Student: The target is an XRE family transcriptional regulator from Rhodobacter: MTAIPKPRIEIPREEIRSQSQSFWTQLAWISAGASPLMAWRRAARMSVADLARESGVSPEIITAIEARRHSPSRLELVALAASLGLSVGDLQD

The starting binder is an antibody Fv: VH: QITLKESGPTLVKPTQTLTLTCTFSGFSLATEKVLVSWIRQPPGKALEWLASILWNDRKRYNPSLKSRLTVTKDTSKNQVVLTMTNMDPVDTATYYCARFENVGFDYWGQGTLVTVSS VL: DIQMTQSPSSLSTSVGDRVTITCRASQDIRKNLAWYQQKPGKAPKLLIYDATSLKSGVASRFSGSGSGTDFTFTISSLQPEDVATYFCQQLDNIPWTFGQGTKLEIK

Predicted starting complex, target first:
């Protein structure tokens, strides 16, 4: 059984706070094996296409990161985190 | 081969607006997916991140300085421009532009010392 | 803001000695940390990224370790050309912040 990672965010960001129940549900889902990027993208109610437009990261790369087929580069993490209003650590396991 | 060069005034009076330009050679801002940042270093002190601009024109600013900073990109000139308003003697520093690609800040300009004095 | 505290502030030691510099983050930054070398009048040079990974072209005597809040930078055998100031930087969250630096000198 995989150990549940300790949450990095003690207090949600202002934009994430409006979805606080969704936030803790996403953390539990991530602990069950969902990718952090997929969980947070869904919490922000963004499609893969929406996130691609906002971040400049291609839809193909986003899909591959969410499926854990691609380990994102630091530049990709910075761009994706910025688009979601998150820290880089929020997108890492 | 890849070079970044900061240009602009070296002496600025208090309350004036500083405009610095970073000119890139050896790669294209129009085609490369990089992040460009402005970072300053007061004499004898730690580096301070000021602002960043991504290849998709998204911008981020140091919250403590956000009201004073604007970063823009001109891909036709291969340049990134920083504007900092209401300069004060405490803003005296060497100002660097730096490229973030893949793993970190892999290329830096030589830096330009900006002195803020009457 | 994430505070980065380096120790020691300065260090004077001999060629061939092992050098250890520490950096502490005020909160968990996982491995989102870089180490830089800066010589007088020059821009910083990236040595270590992701806390432990050596940048291509950087001498193997340089290394990094740690995760979370406590990080260590090591020079296994000090060389004369290593006289410089060394900085850590967190890349977890904006504003990206730097340690105050460790000035390294040779006796």
């Amino acid at each position: 059984m995989t150990a549940i990672p300790k949450p990095r965010i003690e207090i949600p960001r202002e934009e994430i706070r409006s979805q606080s129940q969704s936030f803790w549900t996403q953390l539990a889902w991530i602990s069950a094996g969902a990718s952090p990027l997929m969980a947070w993208r869904r919490a922000a109610r963004m499609s893969v296409a929406d996130l691609a437009r906002e971040s400049g990261v291609s839809p193909e790369i986003i899909t591959a990161i969410e499926a854990r087929r691609h380990s994102p580069s630091r530049l990709e993490l910075v761009a994706l985190a910025a688009s979601l209003g998150l820290s880089v650590g929020d997108l890492q396991d | 081969q890849i070079t970044l060069k900061e240009s602009g005034p070296t002496l600025v009076k208090p309350t004036q607006t500083l405009t610095l330009t970073c000119t890139f050679s050896g790669f294209s801002l129009a085609t490369e997916k990089v992040l460009v940042s402005w970072i300053r270093q007061p004499p004898g002190k730690a580096l301070e991140w000021l602002a960043s601009i991504l290849w998709n024109d998204r911008k981020r600013y140091n919250p403590s300085l956000k009201s004073r900073l604007t970063v823009t990109k001109d891909t036709s000139k291969n340049q990134v421009v920083l504007t900092m308003t209401n300069m004060d003697p405490v803003d005296t520093a060497t100002y660097y532009c730096a490229r973030f690609e893949n793993v970190g800040f892999d290329y830096w300009g030589q830096g330009t010392l900006v002195t803020v004095s009457s | 803001d994430i505070q980065m505290t380096q120790s020691p502030s300065s260090l004077s030691t001999s060629v061939g000695d092992r050098v250890t510099i520490t950096c502490r983050a005020s909160q968990d930054i996982r491995k989102n940390l870089a180490w830089y070398q800066q010589k007088p009048g020059k821009a910083p040079k990236l040595l270590i990224y992701d806390a432990t990974s050596l940048k291509s072209g950087v001498a193997s005597r340089f290394s990094g370790s740690g995760s979370g809040t406590d990080f260590t930078f090591t020079i296994s055998s000090l060389q004369p050309e290593d006289v410089a100031t060394y900085f850590c930087q967190q890349l977890d969250n904006i504003p990206w912040t730097f340690g105050q630096g460790t000035k390294l000198e040779i006796k």

Where do they meet?

Tutor: The heavy chain covers a helical patch formed by target Leu75, Val78, Ala79 and Ala82, and reaches Glu54 and Gly56. The light chain faces target Arg74 and the stretch from Ser87 to Gln92. Numbering is sequential along each chain. Every structure and outcome here is a computed prediction, with no assay behind it.

Student: What does heavy R60K do?

Tutor: Heavy Arg60 rests against target Ala82 and hydrogen-bonds to its backbone. The mutation is predicted to impair binding severely. No reliable binding geometry emerges. Lysine keeps the charge, so arginine's reach or flat guanidinium group may be what matters.

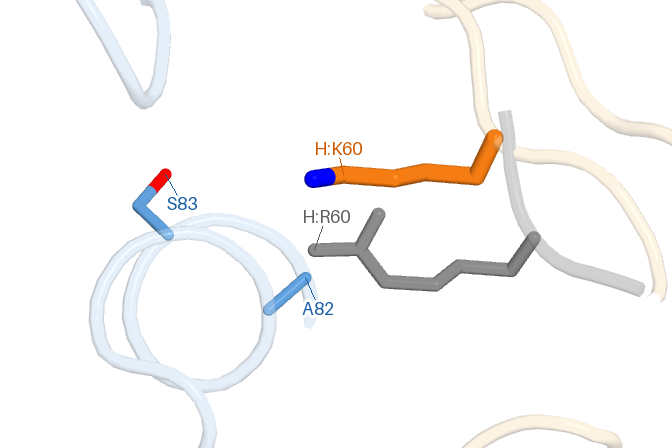
Heavy R60K beside target Ala82 and Ser83, with the old side chain gray, the new one orange and target residues blue. Here and below, any dashes link polar atoms that lie close in one sampled model; the discussion ignores those that don't recur across predictions.

Student: And light D50E?

Tutor: Light Asp50 forms a salt bridge with target Arg74. This variant ranks far lower than the start and cannot be placed with confidence. Perhaps glutamate's extra methylene leaves its carboxylate with no comfortable position.

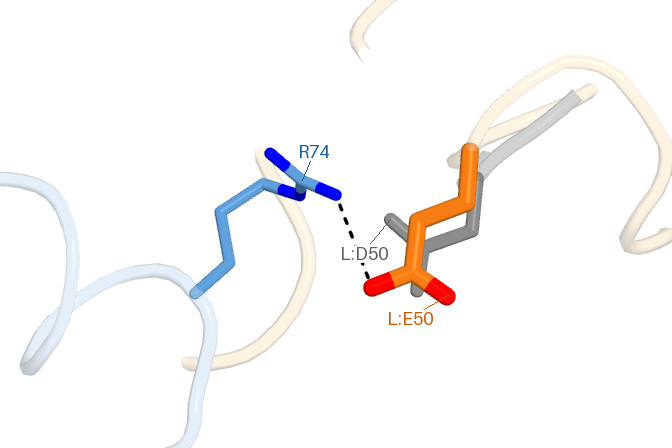
Light D50E beside target Arg74.

Student: What about light W96L?

Tutor: Light Trp96 lies against target Val78. With leucine, predicted affinity is much lower. The complex becomes uncertain, plausibly because leucine cannot fill the space of the broad indole ring.

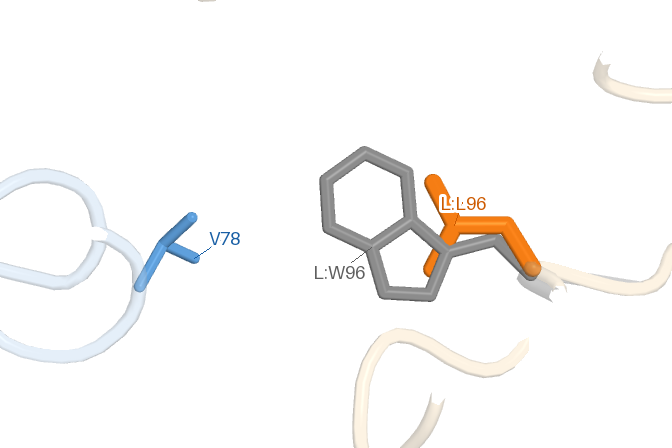
Light W96L overlaid on the earlier design's pose, near target Val78.

Student: How does light N32Y fare?

Tutor: Light Asn32 hydrogen-bonds to target Arg74 and Gln92 and nestles against that arginine. Tyrosine scores far below the start. Its placement is unresolved, but a rigid ring with a distant hydroxyl probably cannot reproduce the short amide's bonds.

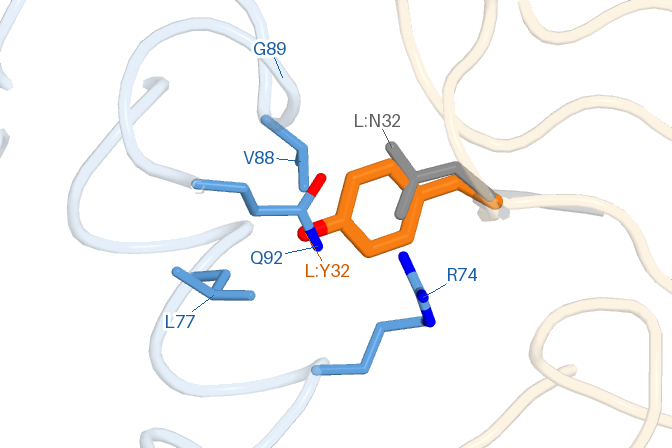
Light N32Y overlaid on the earlier design's pose, near target Arg74, Val88 and Gln92.

Student: What happens with light N93D?

Tutor: Light Asn93 contacts target Ser87. Aspartate is predicted to improve binding greatly, and this variant becomes the baseline for comparison. It keeps the Ser87 contact and adds a salt bridge to target Arg13, suggesting that negative charge suits this region. Elsewhere, heavy Arg58 gains contact with target Ala82 and Ser83, while heavy Arg60 loses its hydrogen bond.

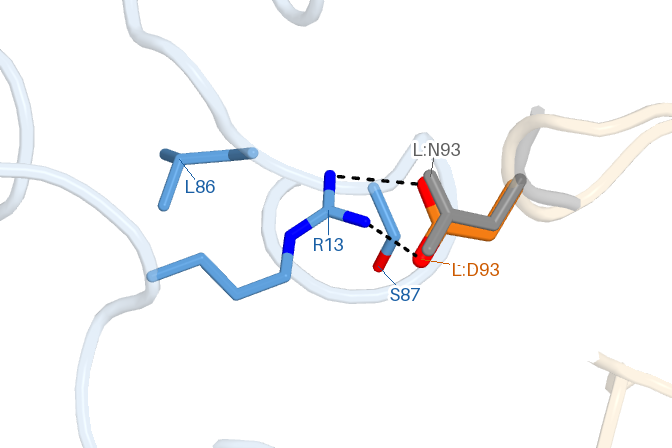
Light N93D with target Arg13, Leu86 and Ser87.

Student: And heavy R58E?

Tutor: Besides touching target Ala82 and Ser83, heavy Arg58 holds target Glu54 through a salt bridge and a hydrogen bond to its backbone. The variant falls far below the baseline in the ranking, and no dependable pose remains. Repulsion between the two glutamates is the likely cause.

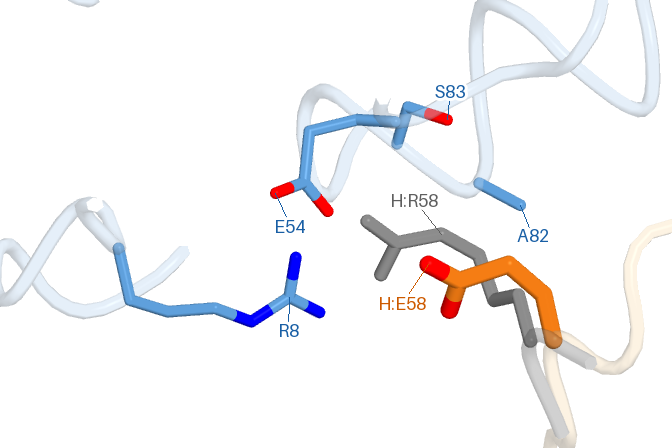
Heavy R58E with target Glu54, Ala82 and Ser83.

Student: What does heavy E101S change?

Tutor: Heavy Glu101, in CDR-H3, only grazes target Leu75. Predicted affinity is higher with serine, which is carried forward. Serine itself just brushes target Arg74 and Leu75, but heavy Phe100 now reaches target Val78, and heavy Asn102 hydrogen-bonds to target Ser73. A small, neutral residue may let its neighbors settle closer.

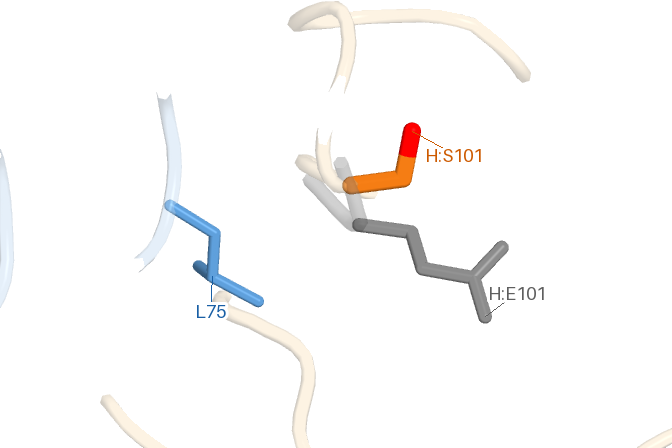
Heavy E101S near target Leu75.

Student: What about light I94L?

Tutor: Light Ile94, in CDR-L3, has no lasting contact with the target. The variant ranks far lower than the baseline. Leucine makes no lasting contact either. Heavy Asn102 and light Asn32 each lose an interaction with target Arg74, while heavy Arg60 regains its hydrogen bond. The loop may shift, but the contacts do not explain so large a drop.

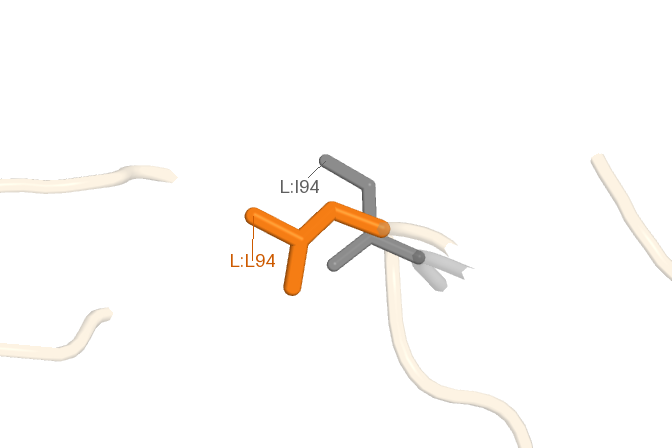
Light I94L, with no target residue close enough to draw.

Student: How do heavy L35I and heavy L54F do together?

Tutor: Heavy Leu35 skims target Leu75 and Val78, and heavy Leu54 sits against target Ala79. The pair is predicted to improve binding, and both join the baseline. Ile35 presses more firmly on target Leu75 and Val78, Phe54 spans target Val78, Ala79 and Ala82, and heavy Arg60 recovers its hydrogen bond. Fuller coverage of the hydrophobic patch probably helps, though neither mutation can take the credit alone.

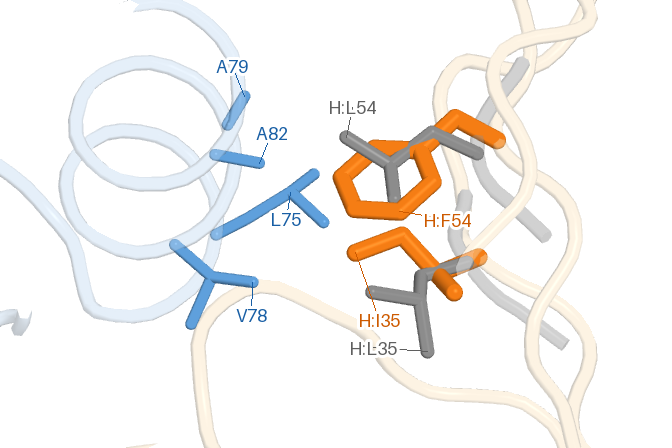
Heavy L35I and L54F with target Leu75, Val78, Ala79 and Ala82.

Student: And heavy F54I?

Tutor: This removes the ring lying across target Val78, Ala79 and Ala82. The variant scores about level with the baseline, which keeps Phe54. Isoleucine contacts only Ala79; heavy Lys33 and Arg60 lose hydrogen bonds, while heavy Asn102 gains one to target Leu75. With heavy Ile35 present, the ring appears dispensable.

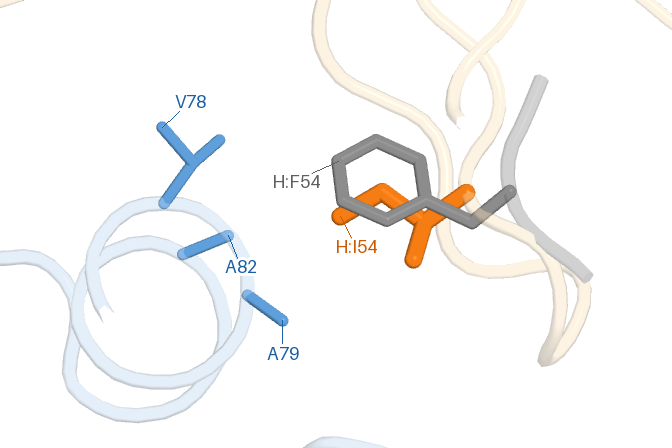
Heavy F54I with target Val78, Ala79 and Ala82.

Student: What about heavy N56T with light N32W?

Tutor: Heavy Asn56 hydrogen-bonds to the backbone of target Glu54 and touches Gly56. Light Asn32 bonds to target Arg74 and Gln92 and now also meets Val88. Predicted affinity is lower, so neither mutation is kept. Thr56 loses the backbone bond and makes only faint contact. Trp32 lies against target Arg74, Leu77, Val88 and Gln92 but bonds only to Gln92, and light Arg30 loses hold of target Gly89. The lost hydrogen bonds may outweigh the added packing, but either mutation could be responsible.

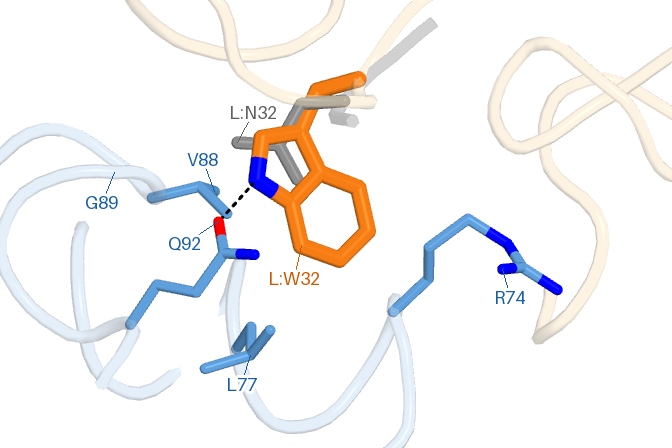
Light N32W with target Arg74, Leu77, Val88, Gly89 and Gln92.

Student: How does light D50G fare?

Tutor: Light Asp50 still pairs with target Arg74. Glycine leaves predicted affinity essentially unchanged, and the baseline stands. It hardly reaches Arg74, though light Tyr49 now contacts that residue. The salt bridge therefore seems optional in this background, and the earlier glutamate result more likely reflects poor fit.

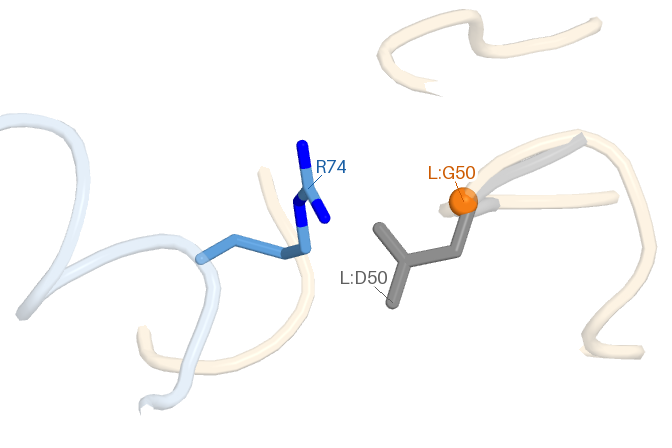
Light D50G beside target Arg74.

Student: And light D93E?

Tutor: In this baseline, light Asp93 touches target Ser87 without a steady bridge to Arg13. The variant ranks about the same, so aspartate stays. Glutamate keeps the Ser87 contact, with some reshuffling elsewhere. Negative charge may count for more here than exact length or a particular salt bridge.

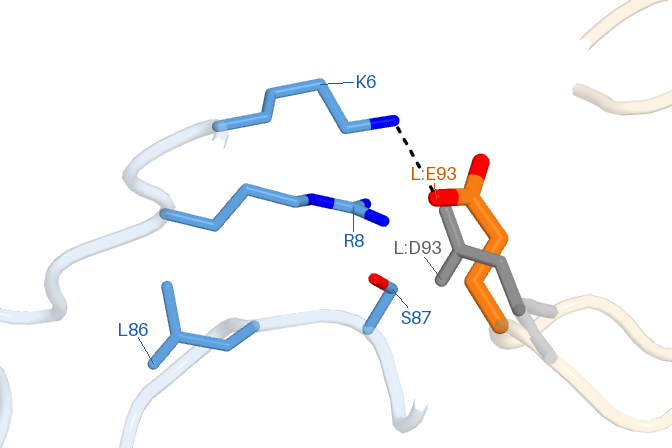
Light D93E with target Lys6, Arg8, Leu86 and Ser87.

Student: What does heavy K33R do?

Tutor: Heavy Lys33, in CDR-H1, hydrogen-bonds to the backbone of target Gly56. Predicted binding hardly changes, and lysine is retained. Arginine only brushes target Gly56 and Leu75, which suggests that the bond contributes little.

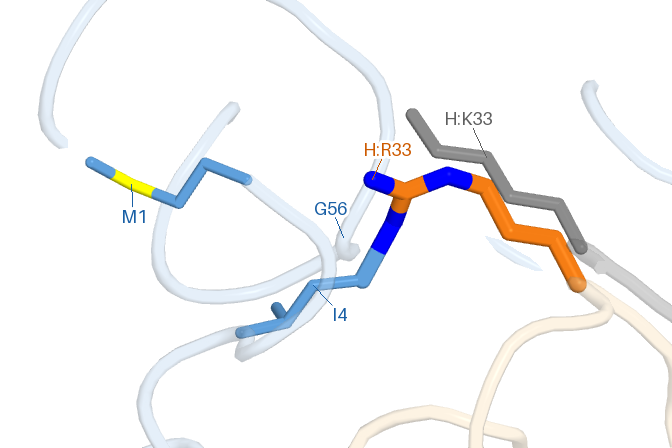
Heavy K33R with target Met1, Ile4 and Gly56.

Student: What about heavy N102D with light L91G?

Tutor: Heavy Asn102 touches and hydrogen-bonds to target Ser73, while light Leu91 has glancing contact with target Arg74 and Val88. The pair scores on a par with the baseline and is not adopted. Asp102 preserves the Ser73 interactions, as its similar shape would suggest, and the Gly91 backbone bonds to target Arg74. Both mutations may be tolerated, or their effects may cancel.

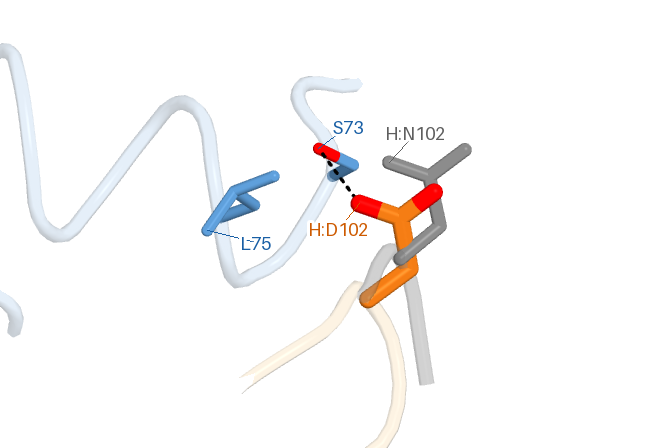
Heavy N102D with target Ser73 and Leu75.

Student: Which design comes out best overall?

Tutor: The baseline carrying light N93D and heavy E101S, L35I and L54F, which ranks far higher than the start and has a confidently predicted interface. Its sequence is: VH: QITLKESGPTLVKPTQTLTLTCTFSGFSLATEKVIVSWIRQPPGKALEWLASIFWNDRKRYNPSLKSRLTVTKDTSKNQVVLTMTNMDPVDTATYYCARFSNVGFDYWGQGTLVTVSS VL: DIQMTQSPSSLSTSVGDRVTITCRASQDIRKNLAWYQQKPGKAPKLLIYDATSLKSGVASRFSGSGSGTDFTFTISSLQPEDVATYFCQQLDDIPWTFGQGTKLEIK

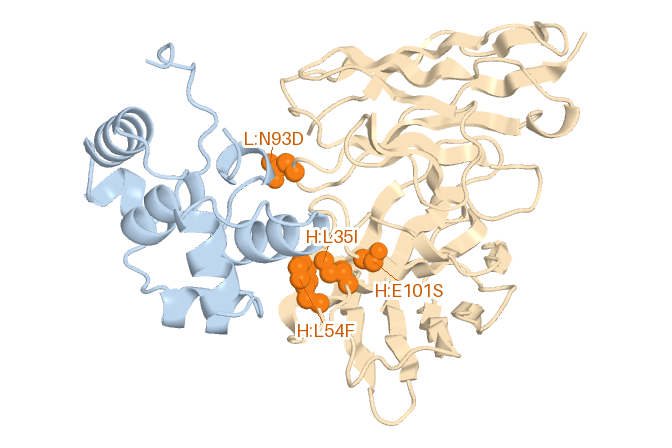
The whole final complex, with the target pale blue, the binder pale orange and the side chains that differ from the start as orange spheres.

Student: So what does this target want from a binder?

Tutor: The predictions favor hydrophobic cover over target Leu75, Val78, Ala79 and Ala82, supplied by heavy Ile35, Trp55 and Phe100, phenylalanine or isoleucine at heavy 54, and light Trp96. Around that patch, they favor arginine at heavy 58 for target Glu54 and at heavy 60 for target Ala82, an acidic residue at light 93, and a small serine at heavy 101. A compact amide at light 32 suits target Arg74 and Gln92.

They argue against reversing the charge at heavy 58, shrinking light Trp96 to leucine, or placing tyrosine, and possibly tryptophan, at light 32. Conservative swaps also deserve caution: heavy R60K, light D50E and light I94L each preserve the general chemistry, yet each is predicted to impair binding sharply.